The target was a KTSC domain-containing protein from Micrococcales, possibly a single domain of it. Its binding site combined a helical stretch with neighboring strands and loops, and the binder was a 126-residue nanobody.

Target sequence: MEWQPVHGSTRVVAIAYAAEDACIYVEFPSGKRHAYEGCSQTVWEEFSDPSTSKGSYIHTNLNFHPHHPA

Starting nanobody: QVQLVESGGGLVQAGGSLRLSCAVSGRTISSLVVGWFRQAPGKEREFVAGIDLSDGTKYVADSAKGRFTISRDNAKNSVYLQMDSLKPEDTALYYCAAYYYSDDDDYVPSSSDIYWGQGTQVTVSS

Predicted structure:
Amino acid sequence: MEWQPVHGSTRVVAIAYAAEDACIYVEFPSGKRHAYEGCSQTVWEEFSDPSTSKGSYIHTNLNFHPHHPA
Amino acid sequence: QVQLVESGGGLVQAGGSLRLSCAVSGRTISSLVVGWFRQAPGKEREFVAGIDLSDGTKYVADSAKGRFTISRDNAKNSVYLQMDSLKPEDTALYYCAAYYYSDDDDYVPSSSDIYWGQGTQVTVSS
Repeated sequence: MEWQPVHGSTRVVAIAYAAEDACIYVEFPSGKRHAYEGCSQTVWEEFSDPSTSKGSYIHTNLNFHPHHPA
Repeated sequence: QVQLVESGGGLVQAGGSLRLSCAVSGRTISSLVVGWFRQAPGKEREFVAGIDLSDGTKYVADSAKGRFTISRDNAKNSVYLQMDSLKPEDTALYYCAAYYYSDDDDYVPSSSDIYWGQGTQVTVSS
């Protein structure tokens, strides 16, 4: 699993995907990390697309997934 | 206590249209984030579209982009999913879900903070 930086977002500084666990990881500007479970490769591809607003995707999609602090 | 009731499902031919409604009771919708999800038999639940009612921000999944539109009607305390150019692959049980928005930068709702509807069936015949 490799973290990639997110540029141009006030809500997210970095993201990562663990395909074996189906988890998307997010790092917030506070330094807090959170894991979203049940995220398919398709969901990751949508989320990680450079044109996708990370804050909006989190609010409208990922926050409805099972999740835990990372 | 917030309750969500979906309606507007039914049987439609491919290429047709349906409008789903998510009626919210118990509280006003002005600070909710509302999402539409769907699940076909034997498949995992899939995100379709979401709207943050606090600022009007919307997101539509790639599978539905250009075909589905999410909207709100504050007077009716409702969120809508307009589904156009329907395909047999869109056949599923459609759910709405909601949680209250927080402007904390790192807020994530717990599972107990999320309200789910019972679902409305959409069937698209070829």

Residues are numbered sequentially along each chain, not by an antibody scheme. At the start, the nanobody's framework and all three binding loops (CDRs) lay against the target's Y57 to F64 stretch, while CDR3 also reached the target's strand residues F28, K32, H34, Y36 and H67.

All structures and binding effects described here were computed, and none was tested experimentally. Each step made one substitution in the reference, the best nanobody so far, which was replaced only when a variant improved on it.

## Step 1: V108->I

With V108->I applied, predicted binding was maintained. In CDR3, isoleucine rested against the same target rings as valine: F28, H34, Y36 and H67. Its extra carbon found no new partner, and valine stayed.

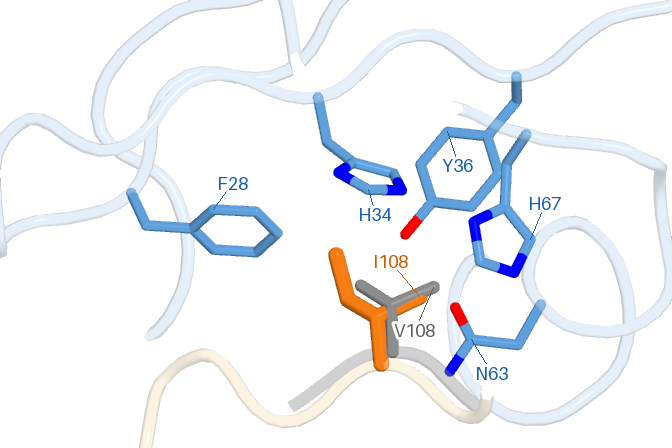
V108->I near target F28, H34, Y36, N63 and H67, with the old side chain gray, the new one orange and target residues blue. Only one of the repeated predictions is pictured each time, with dashes for its possible hydrogen bonds; the text counts only contacts that most of the models share.

## Step 2: I51->Y

For I51->Y, the model expected binding to hold. Either residue at this CDR2 position only grazed target T60. Packing was lost between binder D106 and target K32, and between binder V108 and target Y36, at no evident cost. The reference was unchanged.

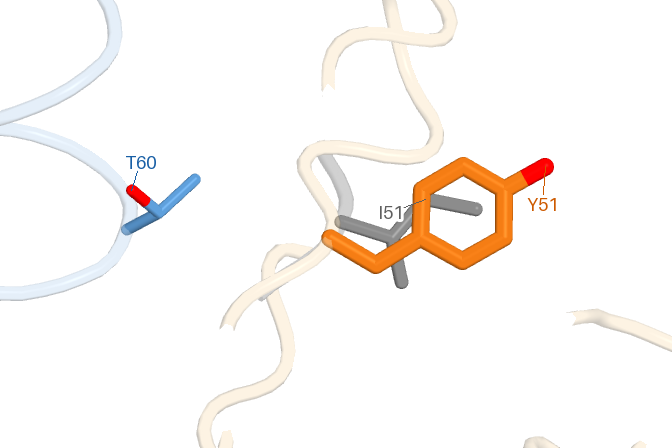
I51->Y beside target T60.

## Step 3: Y99->I

Carrying Y99->I, the modeled complex appeared less stable than the reference. This CDR3 tyrosine had hydrogen-bonded to the target's H59 backbone and N63, and packed against N63 and F64. Isoleucine has neither ring nor hydroxyl, and the variant could not be placed reliably on the target. Tyrosine stayed.

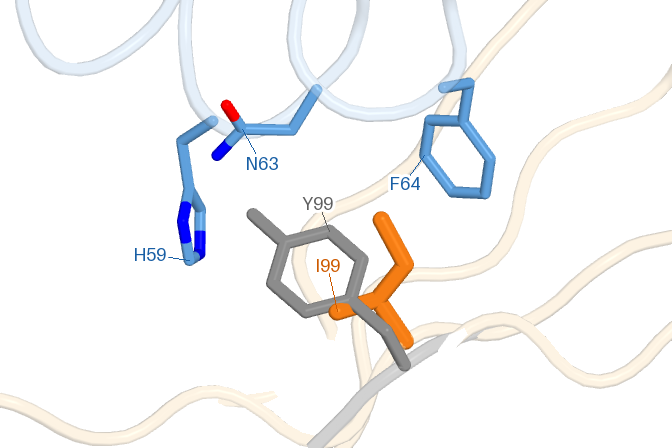
Y99->I with target H59, N63 and F64.

## Step 4: S110->T

With S110->T, the binder was expected to bind just as tightly. The CDR3 serine had brushed target H67, whereas threonine made no consistent contact, suggesting a peripheral position. Binder Y59 gained packing on target T52, but the substitution was not kept.

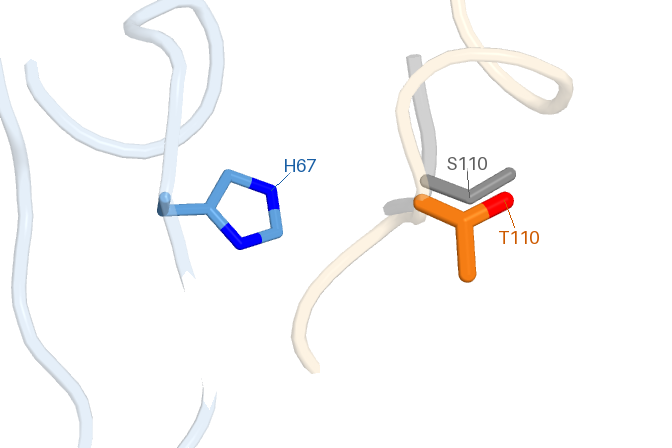
S110->T near target H67.

## Step 5: D52->I

The D52->I variant's affinity was estimated to be higher than the reference's. In CDR2, aspartate's hydrogen bond to target H59 gave way to isoleucine packing, and binder Y99 gained another hydrogen bond to that histidine. Burying a charge costs water interactions, so a nonpolar neighbor may have suited the ring better. This variant became the reference.

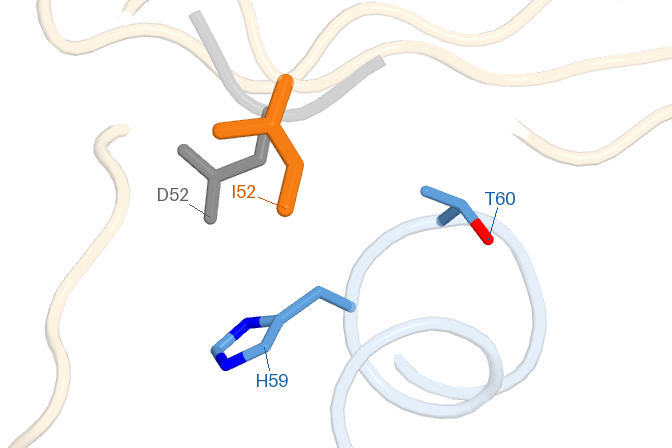
D52->I beside target H59 and T60.

## Step 6: Y99->R

With Y99->R applied, predicted binding was sharply reduced, and no dependable bound arrangement emerged. Arginine can donate hydrogen bonds, but its flexible, charged side chain probably could not reproduce tyrosine's fit against target H59, N63 and F64. It was discarded.

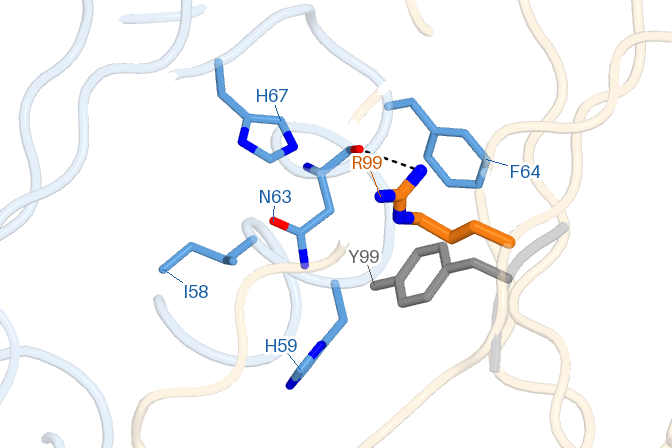
Y99->R with target I58, H59, N63, F64 and H67.

## Step 7: Y99->F

For Y99->F, the model expected binding to fall steeply, again leaving the nanobody's placement uncertain. Phenylalanine retains the ring and lacks only the hydroxyl, which suggested that hydrogen bonding to target H59 and N63 was central to tyrosine's role. The reference kept Y99.

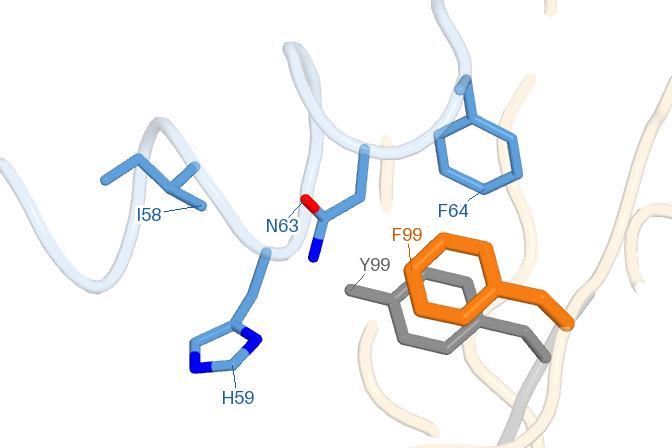
Y99->F with target I58, H59, N63 and F64.

## Step 8: A98->S

Carrying A98->S, the modeled complex appeared as stable as the reference. Both small residues at this CDR3 position lay at the fringe of target F64, and the added hydroxyl found no target partner. Alanine remained.

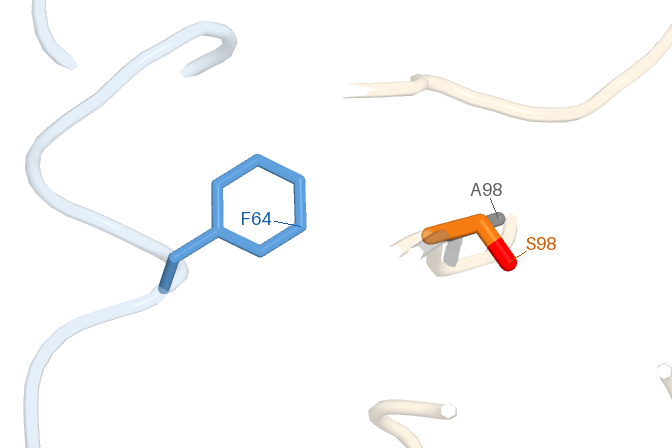
A98->S near target F64.

## Step 9: A97->I

With A97->I, the binder was expected to bind less tightly. Isoleucine packed on target F64 as the CDR3 alanine had, but binder I114 lost its hold on that ring. The extra bulk may have crowded a pocket that already fitted, and the substitution was dropped.

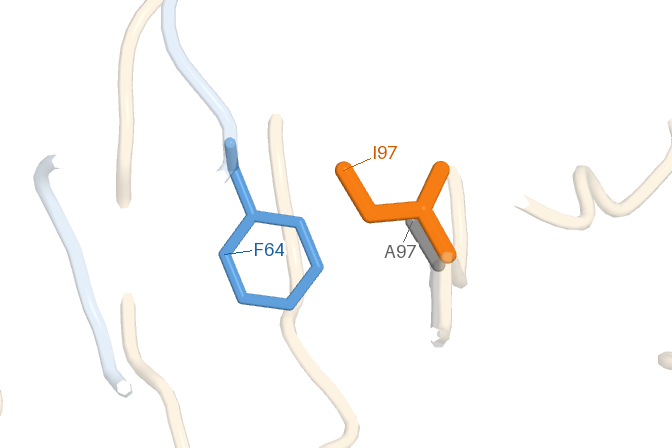
A97->I against target F64.

## Step 10: G50->V

The G50->V variant's affinity was estimated to be far below the reference's. The CDR2 glycine had only skimmed target T60, yet valine left the complex without a credible arrangement. A position with little contact may still matter by leaving room, and glycine was retained.

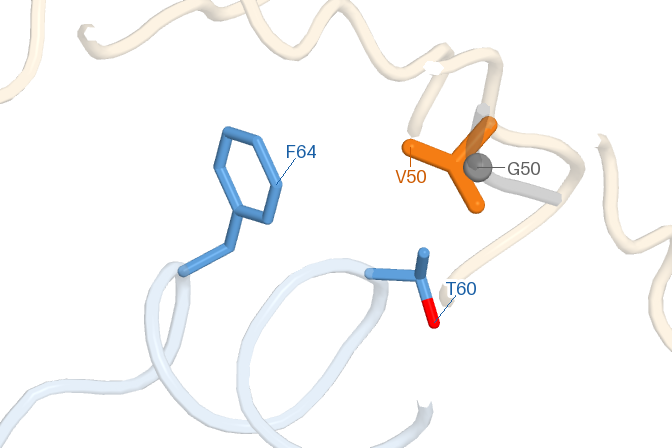
G50->V near target T60 and F64.

## Step 11: V33->S

With V33->S applied, predicted binding was reduced. This CDR1 position traded packing on target F64 for a hydrogen bond to the target's H59 backbone, while binder D103 gained a backbone hydrogen bond to target R11. These polar gains apparently did not repay the lost hydrophobic cover, so valine stayed.

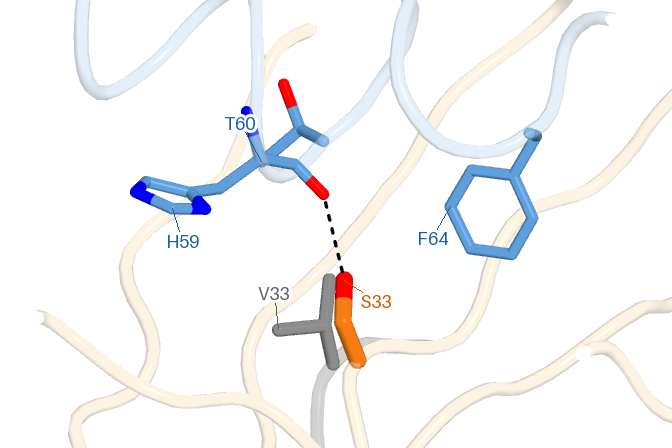
V33->S with target H59, T60 and F64.

## Step 12: K58->L

For K58->L, the model expected binding to rise. The CDR2 lysine had no lasting target contact, leucine merely grazed target T60, and binder Y99 lost its extra hydrogen bond to target H59. These contacts did not explain the gain. The variant, carrying I52 and L58, became the reference.

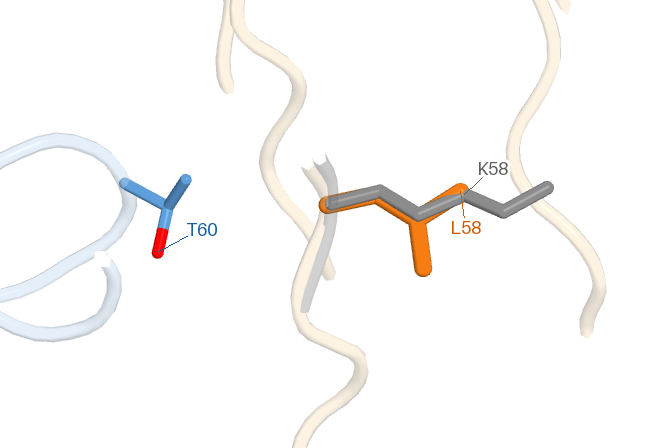
K58->L near target T60.

## Step 13: G50->H

Carrying G50->H, the modeled complex appeared much less stable than the reference and had no well-defined arrangement. Histidine and valine differ greatly in chemistry, so their similar outcomes pointed to a lack of space near target T60, or a backbone shape needing glycine. G50 stayed.

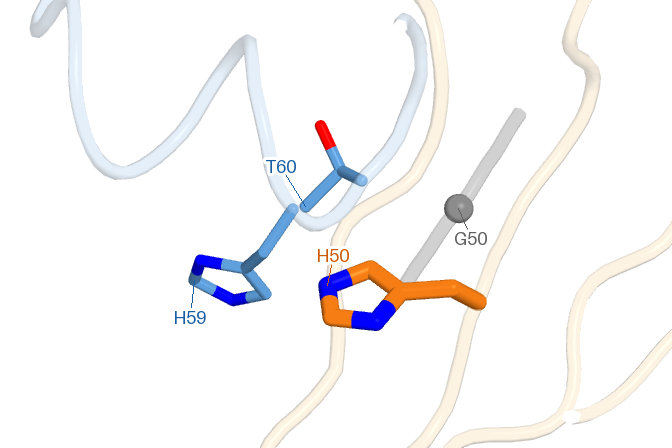
G50->H near target H59 and T60.

## Step 14: I52->D

With I52->D, the binder was expected to bind less tightly. Restoring aspartate swapped packing on target H59 back for a hydrogen bond. Binder D106 also exchanged its salt bridge with target K32 for a backbone hydrogen bond, and binder Y59 lost packing on target E46. The reversal agreed with step 5, and isoleucine was kept.

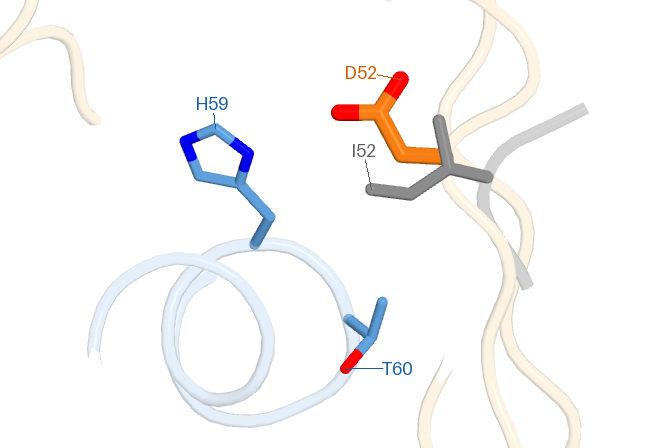
I52->D beside target H59 and T60.

## Step 15: V108->T

The V108->T variant's affinity was estimated to be close to the reference's. Threonine hydrogen-bonded to target H34 and still packed on H34 and Y36, but gave up target F28 and H67. The exchange seemed roughly even, and valine remained.

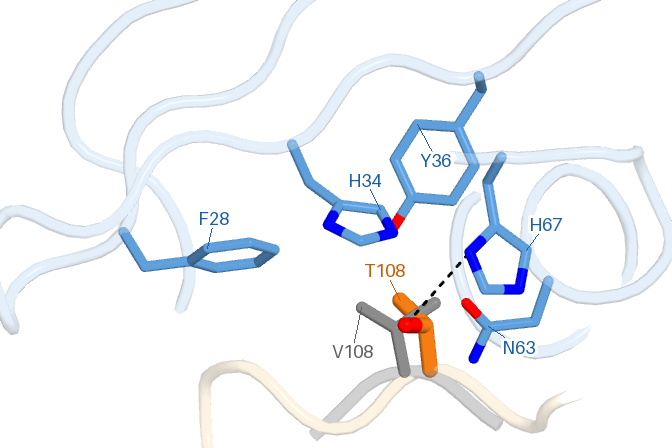
V108->T with target F28, H34, Y36, N63 and H67.

## Step 16: G35->S

With G35->S applied, predicted binding was greatly enhanced. The CDR1 glycine had scarcely reached target F64, whereas serine packed on it and hydrogen-bonded to the target's T60 backbone. Binder V33 gained packing on T60, and binder R45 and Y99 gained hydrogen bonds to the target's F64 backbone and H59, respectively, although binder Y59 lost packing on target E46. Serine plausibly filled a small gap while satisfying a backbone polar group. This variant became the reference.

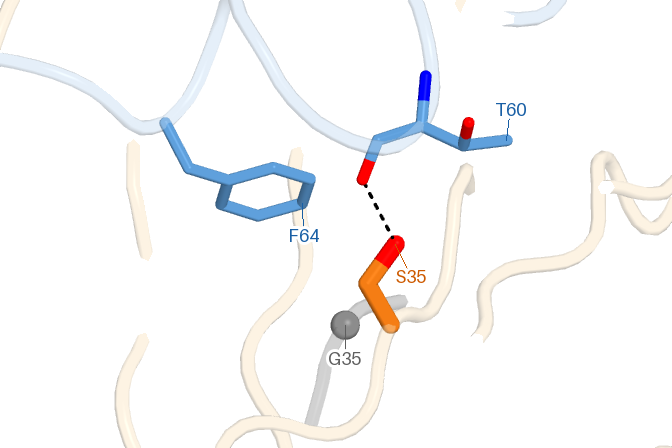
G35->S beside target T60 and F64.

## Step 17: V108->Y

For V108->Y, the model expected binding to hold. Tyrosine packed on target H34 and H67 but not F28 or Y36, and binder R45 lost its bond to the target's F64 backbone. The position appeared tolerant of size as well as polarity, and valine stayed.

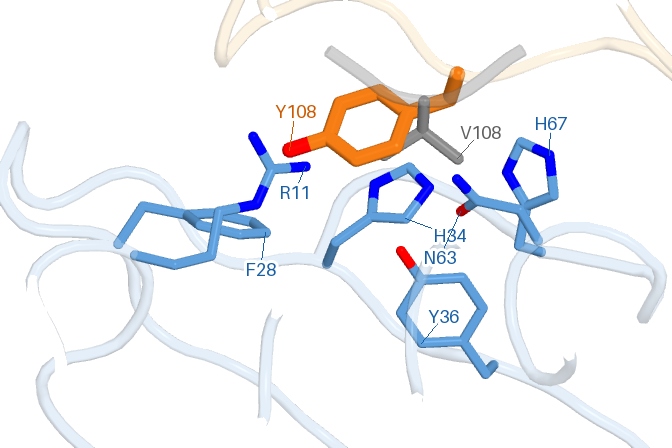
V108->Y with target R11, F28, H34, Y36, N63 and H67.

## Step 18: I51->V

Carrying I51->V, the modeled complex appeared as stable as the reference. Like isoleucine and tyrosine, valine made only glancing contact with target T60, so this side chain probably contributed little to the interface. It was not adopted.

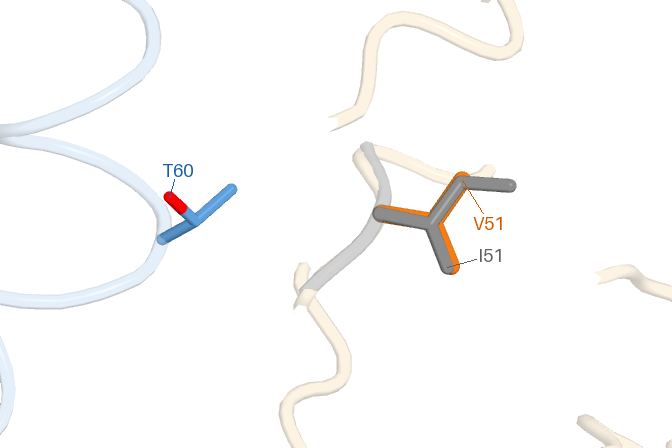
I51->V beside target T60.

## Step 19: D105->S

With D105->S, the binder was expected to bind just as tightly. This CDR3 position kept its backbone hydrogen bond to target R11, which apparently did not need the charge. Serine added packing on target P29, while binder D106 lost packing on target K32. The reference stood.

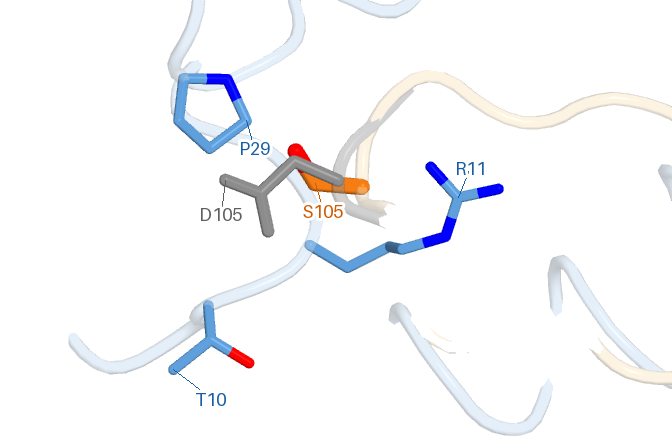
D105->S with target T10, R11 and P29.

## The resulting design

The best design was the step 16 variant, combining G35->S, D52->I and K58->L. Its modeled interface was confident, and its predicted binding far exceeded that of the starting nanobody.

Final nanobody: QVQLVESGGGLVQAGGSLRLSCAVSGRTISSLVVSWFRQAPGKEREFVAGIILSDGTLYVADSAKGRFTISRDNAKNSVYLQMDSLKPEDTALYYCAAYYYSDDDDYVPSSSDIYWGQGTQVTVSS

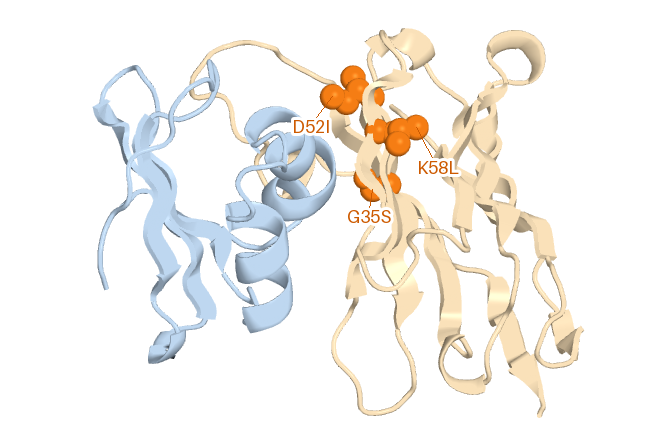
The whole final complex, with the target pale blue, the binder pale orange and side chains that differ from the start as orange spheres.

## What the predictions favored

The predictions favored a close fit around target H59, T60, N63 and F64. Binder V33, S35, F37, A97, Y99, I114 and W116 enclosed the F64 ring. The preferred side chains were tyrosine at binder position 99 for packing and hydrogen bonding, serine at 35 to reach the target backbone, nonpolar valine at 33, and nonpolar isoleucine at 52 against target H59. Leucine at 58 also helped, for unclear reasons.

Binder D106 supplied a salt bridge to target K32, though it was never varied. Binder position 108 covered the target's aromatic strand patch but accepted varied side chains, and the substitutions tried at 51, 98, 105 and 110 made little difference.

The predictions argued against replacing binder Y99, even with phenylalanine, adding bulk at G50 or A97, making position 33 a serine, or returning aspartate to 52. Added hydrogen bonds looked most useful when they came with packing instead of displacing it.